User: The target is a protein-tyrosine-phosphatase from Sunxiuqinia elliptica.

Target: MTILFICRGGRSCKSIMAKEILQAMDPKLAVTATGLEPLTEVLPLAQQAMEEVKLNLHQDNFTPLAEASQKSYTFLITLSENTREAYRQLSLHYEHKLHLSFSNPEQPKHSFASPIEAYRHLRDDIYSELFYFYQHILTKKAAE

Starting nanobody, numbered sequentially along its chain: EVQLVESGGGLVQAGGSLRLSCVASGITISNKALAWYRQPPGNERDWVATILAALTLYADSVKGRFTVSRDNAKNTLYLQMNSLEPEDTATYYCWDVPNDIWGQGTLVTVSS

Here is the predicted structure of the unmutated complex.
């Protein structure tokens, strides 16, 4: 069971956040995190939000797209609206494609009391969606 | 041999509280993904709550009433259930998420 998460990259840490949460949920899963663009940095607020719940972000958890494209995946999962269709221009090999859209915490659609709250909300949304994915999709696929 | 053993179930009146325990042996539960499920009489198991590291997640039907927690020193997962309703009547199971290991269950009956 191999999973590829794709976000925009650049300042977006969504794919490495998703990777860390899913691998913590089941360390046996082979999870790759990449982006349309190289990851430029791990934003301090994203790192703080993850560290508050005893998870860690490291730039080394991000795989460059060229390297990620050399593997085949059971699931390809796009994590933002700008990746929903853009993946079609990439030479990726996968069995199933899913889309789990999450808001941009730097430009949130809702007001938050502080910037860190937008990142906490993103973290919690990713966790909720990935547990649903794990319990309803990954568990059933492994049983087949 | 990995085992999960639930306890703390029983009969309680509506509006009451119970605390369920799930004691693990053969594994260390620190930071692991662990979940509570429940099986109402004659129905399938329904998810109740999950804990992963310090993250918690709840089904809508129990949010605000139930609290999942763990004590790493005692290798024990807890479910604190408050404001119980007859619809909470079920056998409650703990689940070791990555290893797909279930406990034997503890019965909770909530009377009117």
């Amino acid at each position: 069971m191999t999973i590829l998460f794709i976000c925009r990259g650049g300042r977006s840490c969504k794919s490495i956040m998703a990777k860390e949460i899913l691998q913590a949920m089941d360390p046996k899963l082979a999870v790759t995190a990449t982006g349309l663009e190289p990851l430029t940095e791990v934003l301090p607020l994203a790192q703080q939000a993850m560290e508050e719940v005893k998870l860690n972000l490291h730039q080394d958890n991000f795989t460059p797209l060229a390297e990620a494209s050399q593997k085949s995946y059971t699931f390809l999962i796009t994590l933002s609206e700008n990746t929903r269709e853009a993946y079609r221009q990439l030479s990726l090999h996968y069995e199933h494609k899913l889309h789990l859209s999450f808001s941009n915490p730097e430009q949130p659609k809702h007001s938050f009391a502080s910037p860190i709250e937008a990142y906490r909300h993103l973290r919690d949304d990713i966790y909720s969606e990935l547990f649903y994915f794990y319990q309803h999709i990954l568990t059933k696929k492994a049983a087949e | 041999e990995v085992q999960l053993v639930e306890s703390g179930g029983g009969l309680v009146q509506a509006g009451g509280s119970l605390r369920l325990s799930c004691v693990a042996s053969g594994i260390t539960i620190s930071n692991k993904a662990l979940a509570w499920y429940r099986q109402p009489p004659g129905n399938e198991r329904d998810w109740v709550a999950t804990i992963l590291a310090a993250l918690t997640l709840y089904a809508d039907s129990v949010k605000g009433r139930f609290t999942v927690s763990r004590d790493n020193a005692k290798n024990t997962l807890y479910l604190q259930m408050n404001s119980l309703e007859p619809e909470d009547t079920a056998t409650y199971y703990c689940w070791d998420v990555p290893n797909d290991i279930w406990g034997q269950g503890t019965l909770v009956t909530v009377s009117s």

Reply: All structures and binding outcomes here are predicted, not measured.

User: What does the binder edit N99D do?

Reply: N99, in CDR3, grazes target K28. The predicted effect is positive, and this variant becomes the parent sequence. D99 still only grazes K28, but its negative charge may attract the lysine.

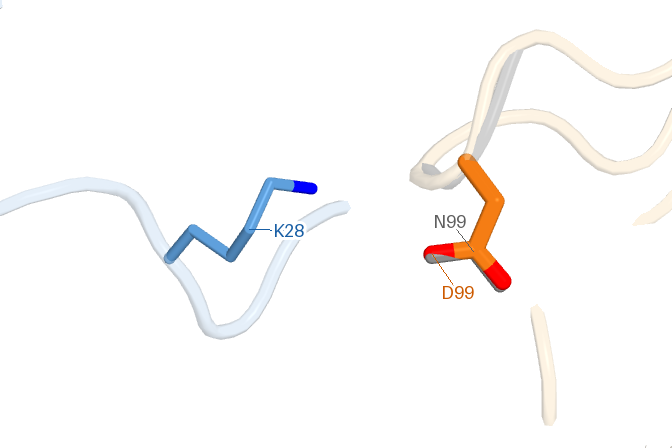
N99D beside target K28, with the old side chain gray, the new one orange and target residues blue. The close-ups each come from a single predicted structure, whose polar contacts are dashed; the text follows the consensus of the predictions, so the two can differ.

User: What about N31I with T56W?

Reply: N31 in CDR1 brushes target K54, and T56 in CDR2 brushes target Y127. This variant is expected to be a much weaker binder. I31 has no steady contact, W56 remains marginal, and binder L55 loses a backbone hydrogen bond to Y127. The added hydrophobic bulk apparently buys no packing.

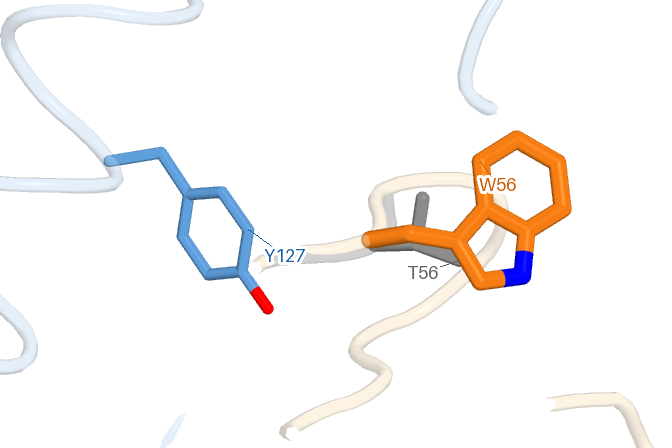
T56W beside target Y127.

User: And L52M with D99K?

Reply: L52 in CDR2 rests against target A24, M25 and Y127, while D99 lies near target K28. The predicted effect is strongly negative. No reliable pose emerges. Methionine may fit less snugly, or lysine may repel K28.

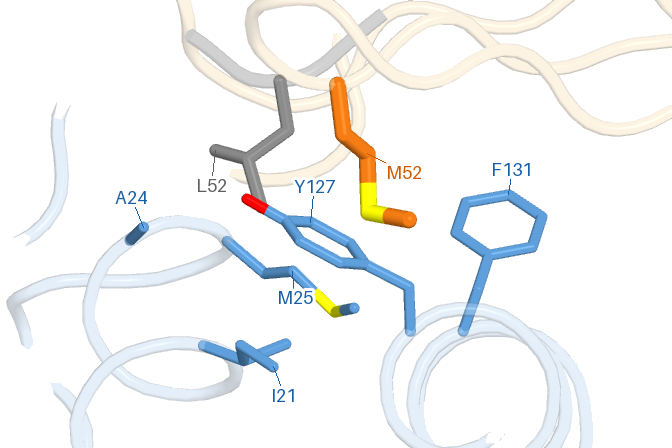
L52M with target A24, M25 and Y127.

User: How does T50Y with W95H fare?

Reply: T50 in CDR2 sits against target F131, and W95 in CDR3 skims target Y134 and T139. Expect a much weaker binder. Its placement is uncertain, possibly because tyrosine is too large for the space beside F131.

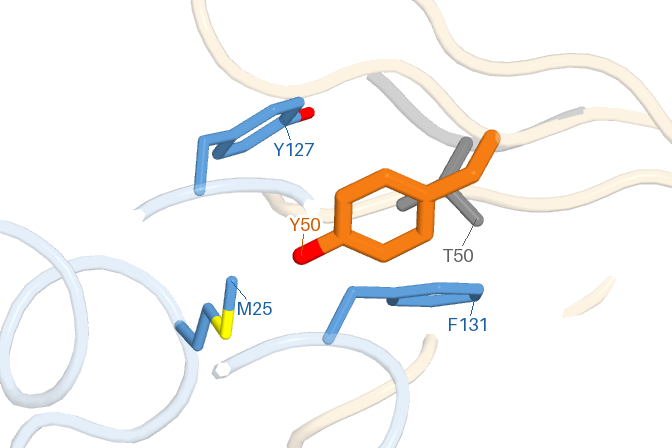
T50Y with target M25, Y127 and F131.

User: What happens with L55I?

Reply: Binder L55, in CDR2, nestles against target V53, R123 and Y127, with a backbone hydrogen bond to Y127. The predicted effect is strongly negative, leaving no dependable pose. Isoleucine is the same size but branches closer to the backbone, so shape seems to matter here.

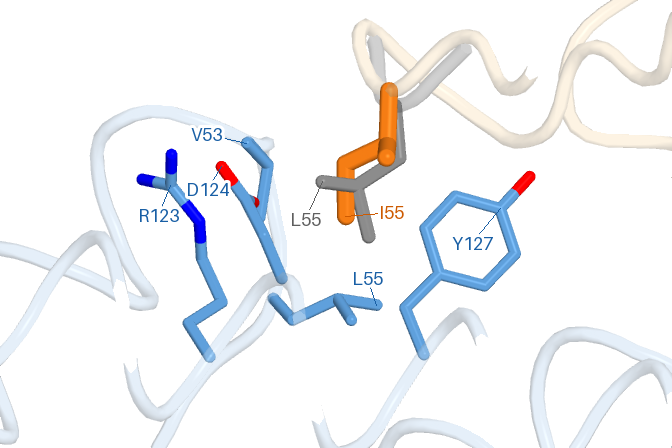
L55I with target V53, R123 and Y127.

User: What about T50S with W95K?

Reply: T50 contacts target F131, and W95 skims target Y134 and T139. This variant is expected to be a stronger binder, and both edits join the parent sequence. S50 keeps F131 and hydrogen-bonds to target Y127, while K95 brushes target Q135. Binder L52 gains target I21, and D99 forms a salt bridge with target K28, although binder L55 and V97 lose backbone hydrogen bonds to Y127 and Y134. The interface may settle more comfortably, but neither edit can be credited alone.

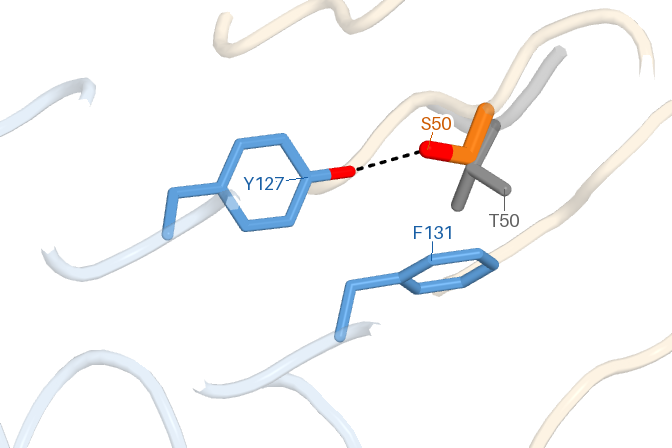
T50S with target Y127 and F131.

User: And L52N with A53S?

Reply: L52 lies against target I21, A24, M25 and Y127, and its neighbor A53 against target K54 and L55. The predicted effect is strongly negative. The binder has no convincing placement, perhaps because polar groups suit this largely hydrophobic patch poorly.

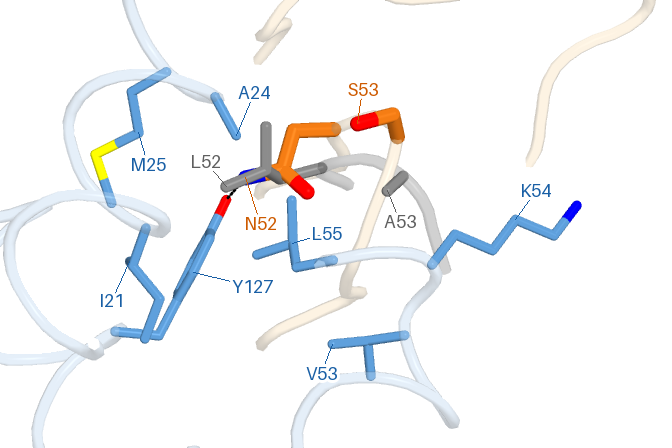
L52N and A53S with target I21, A24, M25, K54, L55 and Y127.

User: What do S50F and V97L do together?

Reply: S50 engages target Y127 and F131, and V97 in CDR3 leans on target F131 and Y134. A much weaker binder is expected. The pose is unresolved; both side chains grow, which could crowd F131.

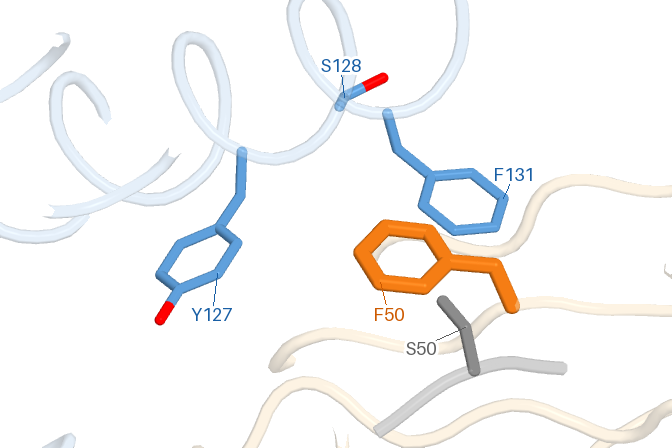
S50F with target Y127, S128 and F131.

User: How about L55Q with V97I?

Reply: Binder L55 meets target V53, R123 and Y127, while V97 meets target F131 and Y134. The predicted effect is strongly negative, with no trustworthy pose. Glutamine may sacrifice hydrophobic packing, and the larger isoleucine could contribute.

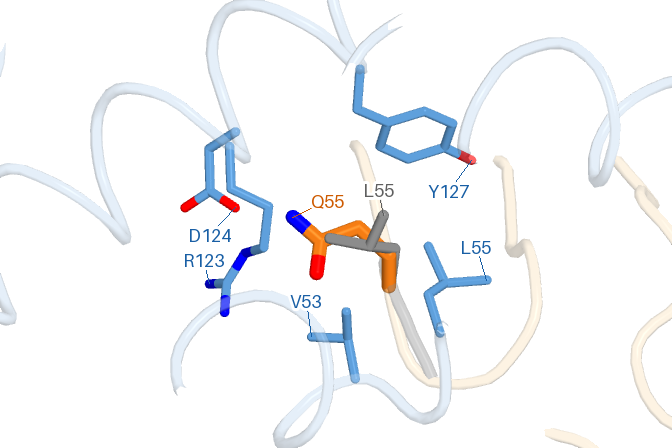
L55Q laid onto the parent sequence's pose, with target V53, R123 and Y127.

User: And A54I with L55I?

Reply: A54 in CDR2 touches target V53, and their backbones share a hydrogen bond; binder L55 packs alongside. This variant is expected to be a far weaker binder. It cannot be placed reliably. L55I alone behaves similarly, so this says little about A54I.

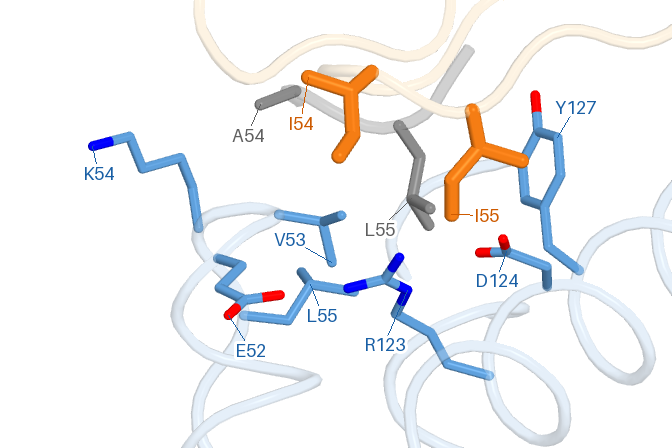
A54I and L55I with target V53, R123 and Y127.

User: What about A54D with L55H?

Reply: Both original residues rest on target V53. The predicted effect is strongly negative. No clear pose appears, plausibly because burying charged or polar groups against valine is costly.

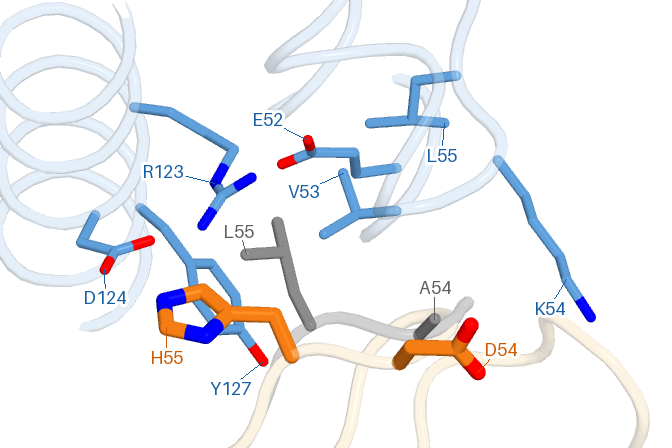
A54D and L55H with target E52, V53 and Y127.

User: How does S50R with L55T fare?

Reply: S50 hydrogen-bonds to target Y127, which binder L55 also contacts. Expect a much weaker binder. Its position is uncertain. Arginine may be too long, and threonine offers less hydrophobic surface than leucine.

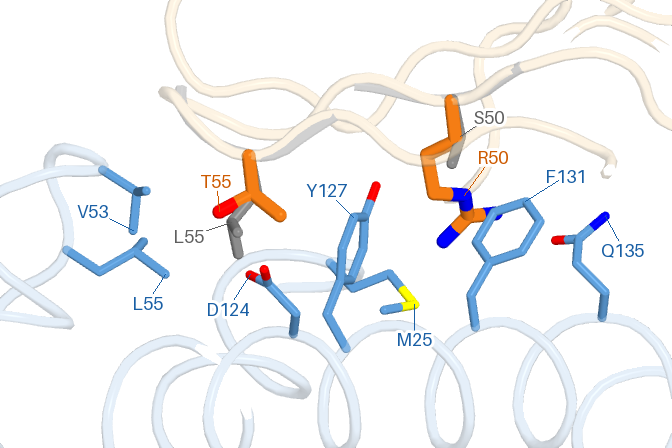
S50R and L55T laid onto the parent sequence's pose, with target V53, Y127 and F131.

User: What does T56F do?

Reply: T56 only grazes target Y127. The predicted effect is negative. F56 grazes it too, so the contacts do not explain the decline.

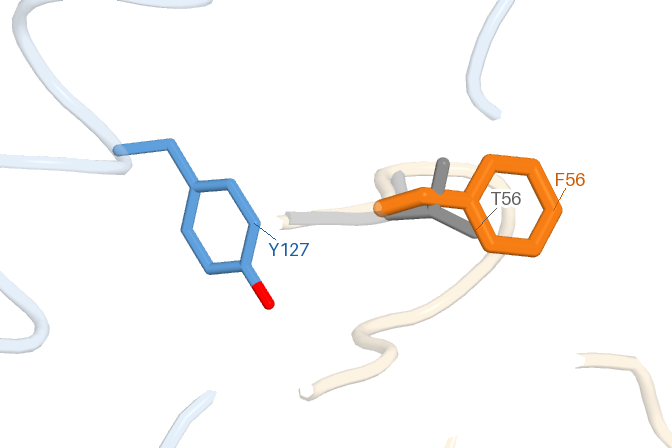
T56F beside target Y127.

User: And L55F with L57F?

Reply: Both CDR2 leucines contact target Y127, with L57 also reaching target S128 and F131. A far weaker binder is expected, and no reliable pose is found. Rigid rings may not fit where the leucines do.

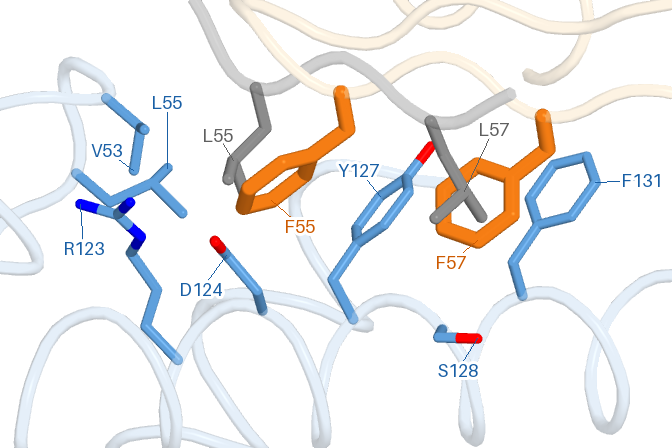
L55F and L57F with target V53, Y127, S128 and F131.

User: What about S50F with L55Y?

Reply: S50 meets target Y127 and F131, and binder L55 meets target V53, R123 and Y127. The predicted effect is strongly negative. The pose changes: F50 lies against target Y127, S128 and F131, while Y55 hydrogen-bonds to target H121 and contacts target D124, D125 and S128. The rings may force a less favorable arrangement despite these new contacts.

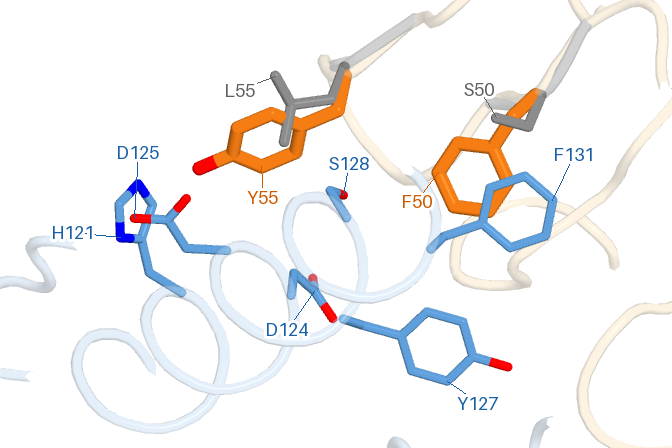
S50F and L55Y with target H121, D124, Y127 and F131, the old binder laid onto the new pose.

User: How about A53L with T56F?

Reply: A53 sits against target K54 and L55, and T56 grazes target Y127. The predicted effect is positive, and both edits enter the parent sequence. L53 and F56 keep those partners, although binder L52 loses target I21 and A54 loses its backbone hydrogen bond to target V53. Since T56F alone is unfavorable, the gain points to A53L, at least alongside F56. Leucine probably fills the space better.

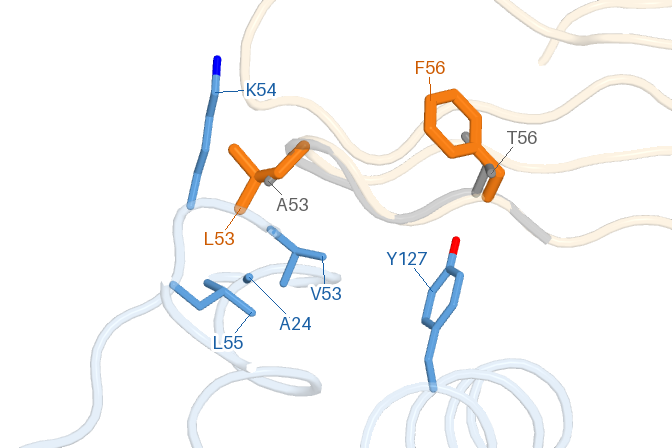
A53L and T56F with target K54, L55 and Y127.

User: And A33Y with K95A?

Reply: A33 in CDR1 rests on target M25, and K95 brushes target Q135. This variant is expected to be a much weaker binder. Y33 keeps M25, while A95 has no steady partner. Binder S50 loses target F131, and P98 replaces V97 against target Y134. Tyrosine may wedge the surfaces apart, though K95A could also matter.

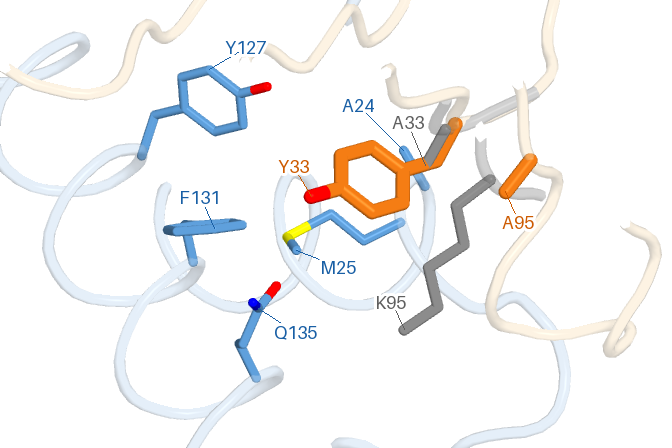
A33Y and K95A with target M25, F131 and Q135.

User: What about F56L with D99Q?

Reply: F56 skims target Y127, and D99 forms the salt bridge with target K28. The predicted effect is strongly negative. L56 still skims Y127, but Q99 makes no lasting contact. Losing the charge pair is a likely cause, though the edits are not separated.

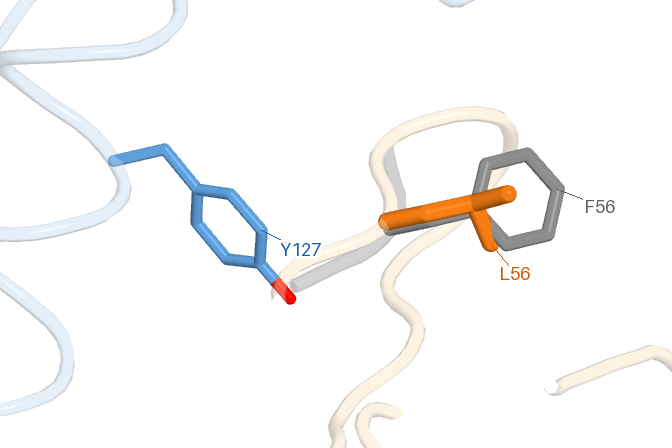
F56L beside target Y127.

User: Which design is best overall?

Reply: It carries T50S, A53L, T56F, W95K and N99D. It has a confidently predicted interface and is expected to be a much stronger binder than the starting nanobody.

Final sequence: EVQLVESGGGLVQAGGSLRLSCVASGITISNKALAWYRQPPGNERDWVASILLALFLYADSVKGRFTVSRDNAKNTLYLQMNSLEPEDTATYYCKDVPDDIWGQGTLVTVSS

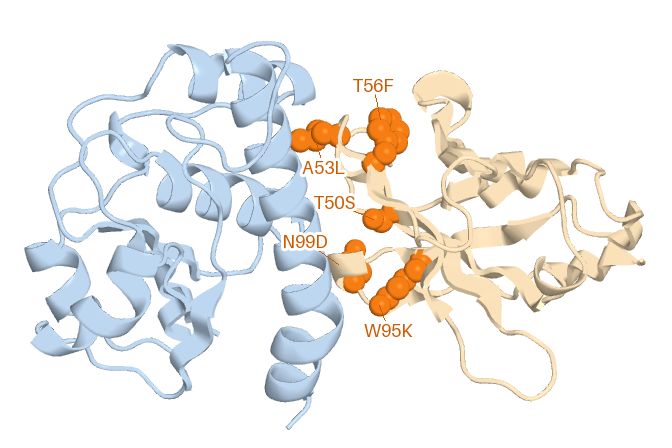
The final complex, target pale blue and binder pale orange, with side chains that differ from the start as orange spheres.

User: What does this target want from a binder?

Reply: The predictions favor a hydrophobic CDR2 built on leucines. Binder L52, L55 and L57 surround target Y127, L53 lies against target K54 and L55, and A54 meets target V53. Small, polar S50 hydrogen-bonds to Y127, and acidic D99 pairs with target K28.

Around that core, binder A33 meets target M25, V97 meets target Y134, and P98 meets target D26 and K28. Framework residues Y37 and W47, never edited, hydrogen-bond to target Q135 and contact target F131, respectively.

The predictions argue most clearly for keeping binder L55, where even isoleucine is unfavorable. They also disfavor bulk at binder positions 33, 50 and 97, polar replacements across 52 to 55, and losing the negative charge at 99, though those lessons rest largely on paired edits.